The target is the metallopeptidase ImmA.

Target sequence: MDIKLHIKRLFKQHKTLNPYELANALGIIVHRMDLGNTRGFCYNTRRVKQVFLSDSLSDWTEKFVLAHEIGHLIMHPKHNAPFLQSTFFSMDRYEIEANKFAVELIITDADLQEHWEYTIDEWAMYYGLPREIIELRFR

Starting minibinder sequence: MRISSSVYEFALSFLERRIRKVRRREERGDVDEDEARKPTIEAIFDFVLFLSILDDDDDDFFIYFFF

A model of the two together, with the target as the first chain:
Amino acid sequence: MDIKLHIKRLFKQHKTLNPYELANALGIIVHRMDLGNTRGFCYNTRRVKQVFLSDSLSDWTEKFVLAHEIGHLIMHPKHNAPFLQSTFFSMDRYEIEANKFAVELIITDADLQEHWEYTIDEWAMYYGLPREIIELRFR
Amino acid sequence: MRISSSVYEFALSFLERRIRKVRRREERGDVDEDEARKPTIEAIFDFVLFLSILDDDDDDFFIYFFF
């Protein structure tokens, strides 16, 4: 799947790549609650699209998790299993696609141009996200 | 969502209590992170299933977890 093309279409249609504004434009209800060690989940049916985010995440981690779940809600059909599990380090194709969607959405070309001198490790520190996630933005 | 506000809030409250119980067991060392994952998945699955039944939605649903 061409993730960059998806991002361009979303921007053309909704005039934003901010995950919170995009969720609102797509009719996705976003909740925050205590989820223990779970960072988030989304409920994907034909009628209801909801994302639940942990209330303990840093700002950038919350933005990434929301962007990741939006990616699932718009790119991935239902599976035969009733659920899928993600981490930052998932190797499953659908999870890699959702992680790629998320970094394309939140790590903007403007940020990359402003700090063109940053290494991957400096970008990881800047966003507070794992190096492996940052690397997806450059592939 | 067609479910009344009070029923939805009840379901959310119940989910929150189940997750808090799992977290407290993990904090005490009664379960580790892997052992806590299954009951957390079950609690969230039951919540989504409950809401799906009340909405009379007979389609399959999917839950995407991020741990």

All structures and outcomes here are computed predictions, and none has been measured.

## Step 1: D57L

What does D57L do in the binder's acidic loop? It is predicted to weaken binding greatly, so the starting design remains the reference. D57 only grazes target T45, yet the variant cannot be placed reliably. That contact explains little; perhaps a hydrophobic side chain suits this loop poorly.

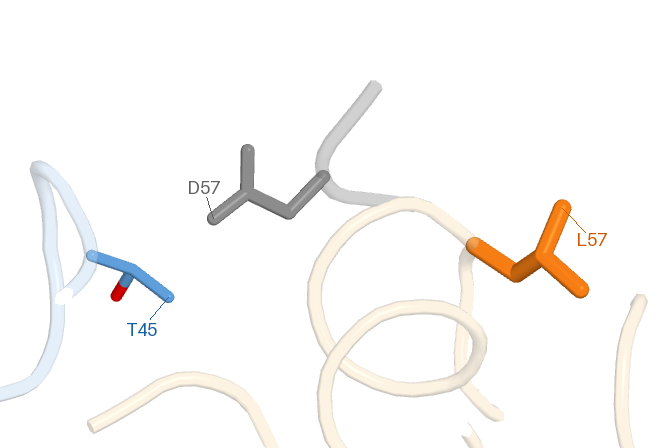
D57L overlaid on the earlier pose near target T45, with the old side chain gray, the new one orange and target residues blue. Dashes in these pictures mark polar contacts in a single prediction; the text counts only contacts that most of the models share.

## Step 2: E16Q and Y64F

How do E16Q in the binder's first helix and Y64F in its strand fare? Predicted binding is essentially unchanged, and neither is kept. Q16 has less contact with target M33, while F64 retains the backbone hydrogen bond to target C42 and packing against H72. The tyrosine hydroxyl seems dispensable here.

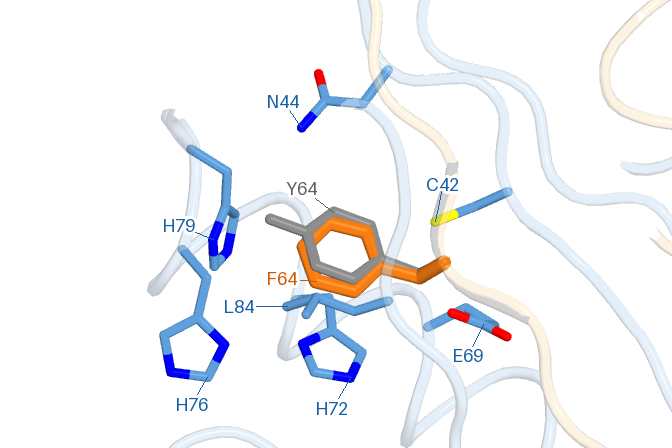
Y64F beside target C42, H72, H76 and H79.

## Step 3: L51V

What follows from L51V in the binder's second helix? The design ranks higher and becomes the reference. Both leucine and the smaller valine merely brush target Y43, and although binder D57 now rests against target T45, the contacts offer no clear explanation.

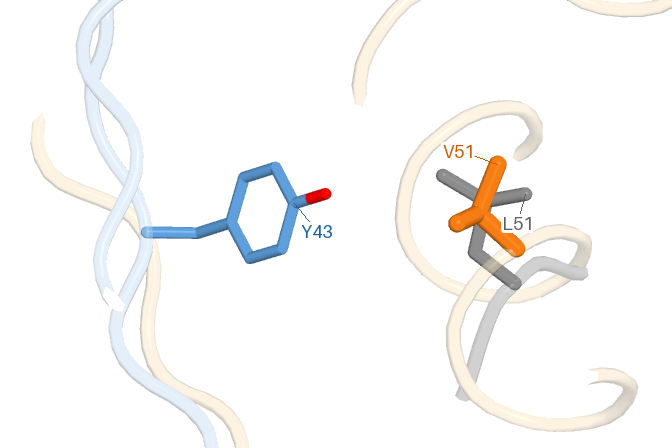
L51V beside target Y43.

## Step 4: F62W and F65I

What if the binder's strand takes F62W and F65I? The calculation favors the pair, and both are kept. W62 gives up packing against target A81 through L84 but reaches K78 and hydrogen-bonds to the P77 backbone, plausibly through its indole NH. I65 meets target F41 instead of F83, preserving the backbone pairing. Either substitution could be responsible.

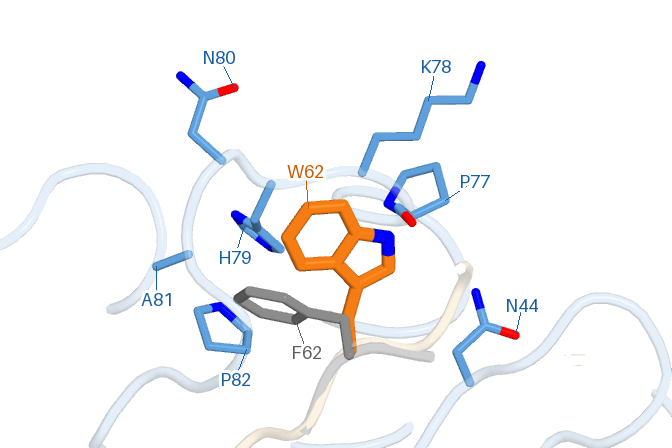
F62W among target N44, P77, K78 and H79.

## Step 5: D57G and W62T

Do D57G in the loop and W62T in the strand matter? Together they leave the ranking about level, and the reference stands. Glycine loses the aspartate's links to target T45, R46 and R47, and threonine retains only target H79. New hydrogen bonds, from binder Y8 to target H31 and binder D58 to the target's R46 backbone, may compensate.

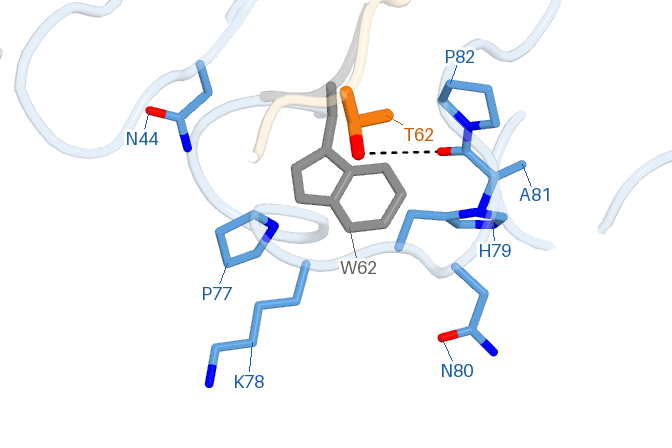
W62T near target N44, P77 and H79.

## Step 6: F45Y

What comes of adding a hydroxyl to the second helix with F45Y? Predicted binding stays much the same, so the reference does too. Tyrosine sits more fully against target P82, but binder E16 comes near the like-charged target D34, possibly offsetting any gain.

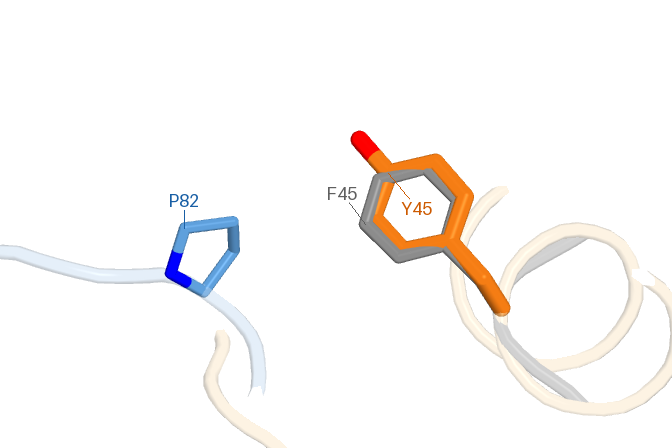
F45Y beside target P82.

## Step 7: Y8W and D58S

How does the binder respond to Y8W in its first helix and D58S in its loop? Predicted binding improves, and both are carried forward. Position 8 trades a hydrogen bond to target Q50 for packing against H31 and F52, whose rings may suit the broad indole. Position 58 has no lasting contact either way, though its contribution cannot be excluded.

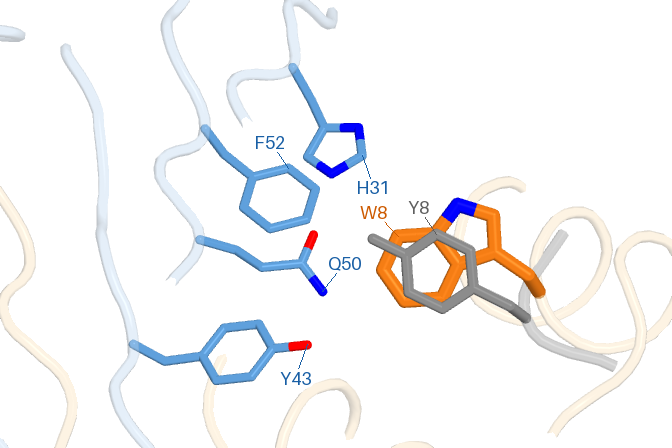
Y8W among target H31, Q50 and F52.

## Step 8: I41K and W62T

What happens when I41K in the second helix accompanies W62T? The design ranks alongside the reference, and neither is adopted. Lysine keeps contact with target F83 but loses Q85. Threonine loses target P77 while hydrogen-bonding to the N44 and H79 backbones, suggesting that a large ring is not essential here.

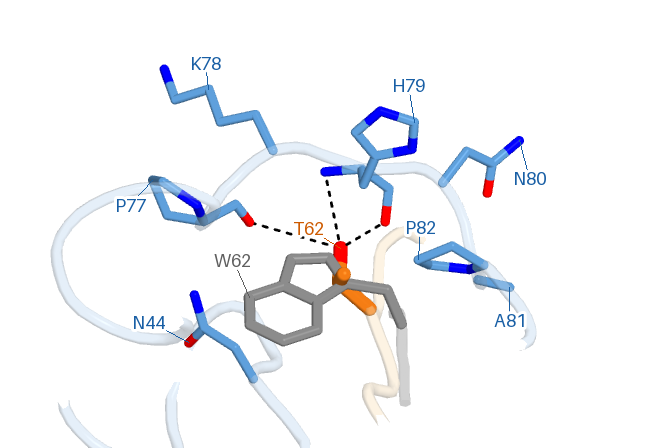
W62T with target N44, P77 and H79.

## Step 9: P39L and I63L

What about two leucines, P39L in the second helix and I63L in the strand? The pair is strongly disfavored and is dropped. Position 39 holds no target residue before or after, while L63 keeps the backbone bonds to target P82 and L84 and adds contact with F41. Binder D57 loses packing against target R47, but this hardly explains so large a fall.

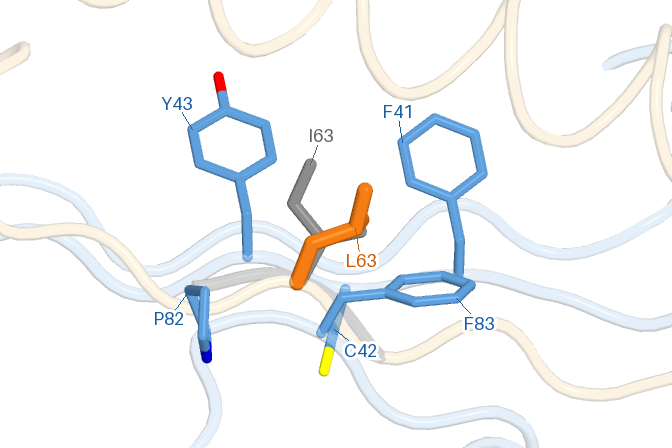
I63L near target F41, P82 and F83.

## Step 10: E26L and F45Y

Where does E26L in the first helix, combined with F45Y, leave the design? It ranks higher and is the new reference. Leucine lies against target N37, replacing a hydrogen bond, and Y45 makes no persistent contact. In the strand, binder W62 gains target H76 and binder Y64 gains target Y94. Since F45Y alone was neutral earlier, E26L may matter more, although the background has changed.

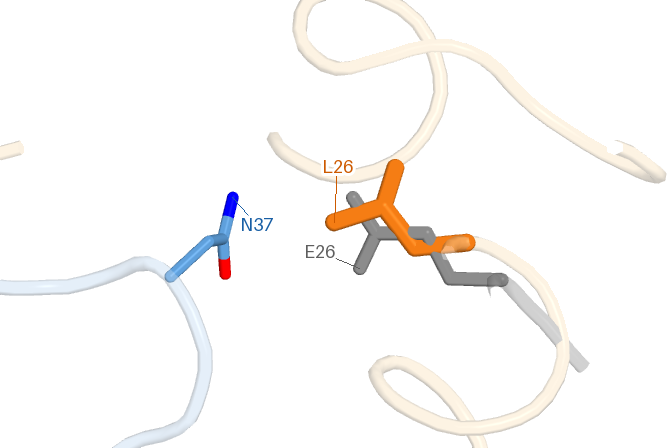
E26L beside target N37.

## Step 11: E33S and I63S

What do E33S in the second helix and I63S in the strand bring? Predicted binding is sharply reduced, and both are discarded. The variant has no dependable placement, although E33 only skimmed target N37, and I63 target F41, C42 and Y43. Serine may support the binder's fold less well, but the contacts cannot settle this.

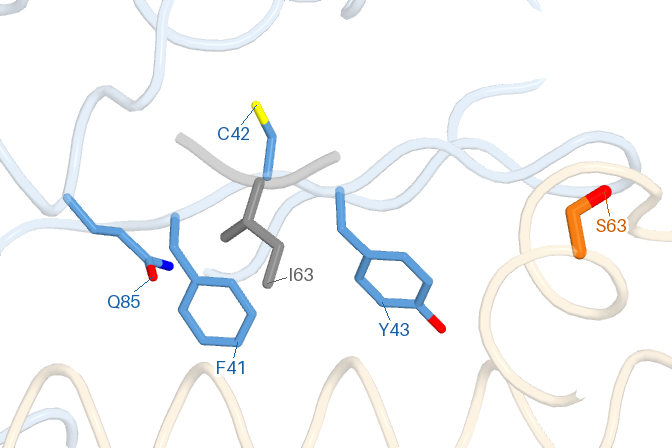
I63S overlaid on the earlier pose near target F41, C42 and Y43.

## Step 12: D55F

How does D55F, at the end of the second helix, compare? It ranks far lower, so aspartate stays. D55 forms a salt bridge and a backbone hydrogen bond with target R47, which phenylalanine scarcely reaches. Losing the negative partner for that arginine is the likely cost.

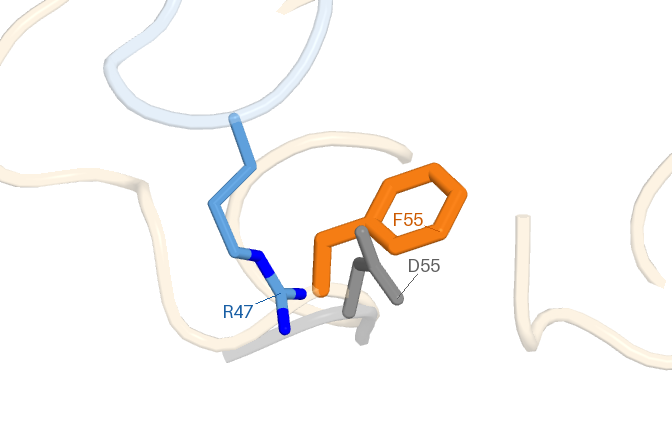
D55F beside target R47.

## Step 13: I41E and F47D

What if the second helix gains two acids, I41E and F47D? They are predicted to weaken binding severely and are rejected. In the reference, binder I41 contacts target Q85, and binder F47 nestles against target F41 and F52; the variant finds no reliable position. Charge on that aromatic patch is probably costly, though neither substitution is tested alone.

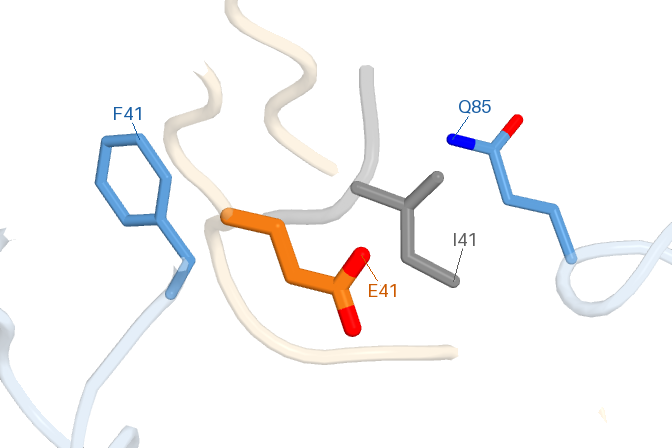
I41E overlaid on the earlier pose near target F41 and Q85.

## Step 14: I41V and F61L

Does trimming the second helix and loop with I41V and F61L make a difference? The calculation sees little, and the reference is retained. Valine lets go of target Q85, and leucine loosens contact with T45. New backbone hydrogen bonds from binder D59 and D60 to target R46 and N44 may balance these losses.

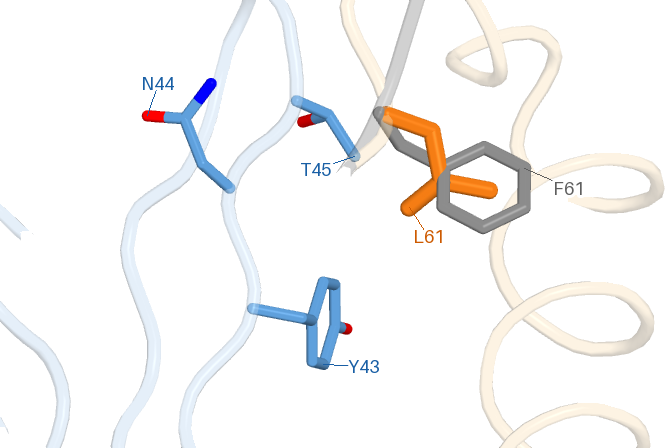
F61L near target Y43, N44 and T45.

## Step 15: R23F and F66Y

What results from R23F in the first helix with F66Y in the strand? The design falls far below the reference and is set aside. F23 touches target T38 but forfeits the salt bridge to D34, which binder R20 takes up. Y66 keeps the same contacts, including target F64, V65 and H68. Either the lost arginine or a hydroxyl in this largely nonpolar site could be to blame.

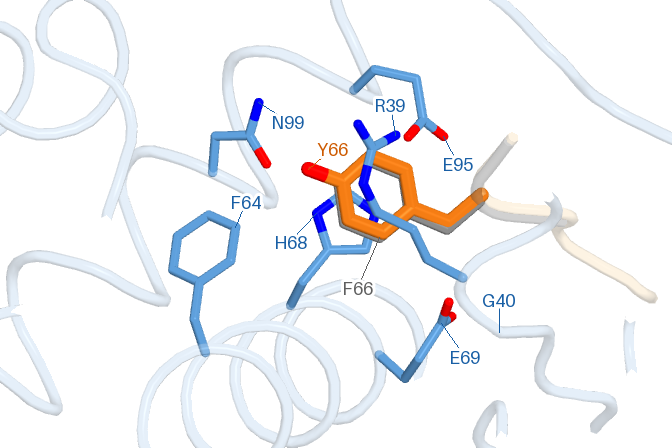
F66Y among target R39, G40, F64 and H68.

## Step 16: F61D and F67Y

How do F61D and F67Y, flanking the binder's strand, play out? The calculation heavily disfavors them, and neither is kept. D61 still touches target T45, and Y67 adds contacts with target T38 and S86. However, binder D55 and D57 lose hydrogen bonds to target R47 and T45, respectively. Another negative charge may unsettle the acidic loop.

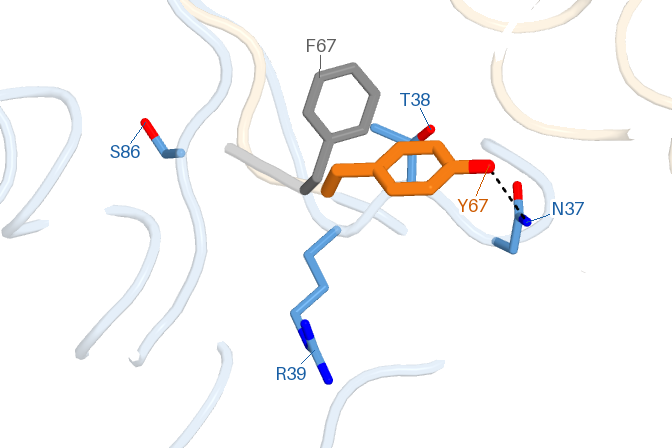
F67Y near target T38, R39 and S86.

## The resulting design

The best design comes from step 10 and ranks far above the start, carrying Y8W, E26L, F45Y, L51V, D58S, F62W and F65I.

Final sequence: MRISSSVWEFALSFLERRIRKVRRRLERGDVDEDEARKPTIEAIYDFVLFVSILDDDSDDFWIYIFF

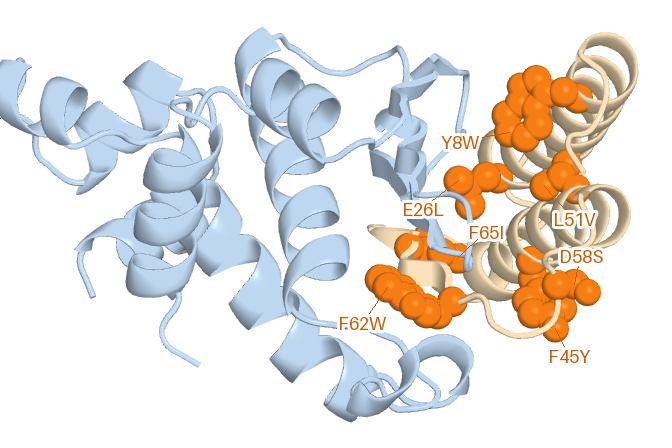
The final complex, with the target pale blue, the binder pale orange and side chains that differ from the start as orange spheres.

The predictions favor a binder strand whose positions 62, 64 and 66 pair with the backbone of target N44, C42 and R39/G40. An aromatic ring at binder 64 lies against target H72, and phenylalanine at 66 against target F64, V65 and H68. Binder 62 is tryptophan in the best design, though threonine is tolerated in the pairs tried.

On the binder's helices, they favor hydrophobic side chains at 8, 12, 15, 44 and 47 over the target surface around F41 and F52, along with valine at 51 and probably leucine at 26. Charges fit where they have partners: binder D55 with target R47, and apparently binder R23 with target D34.

They argue against leucine at binder 57 and phenylalanine at 55. Less certainly, since these substitutions came in pairs, they also disfavor acids at 47 or 61, tyrosine at 66 and replacing I63.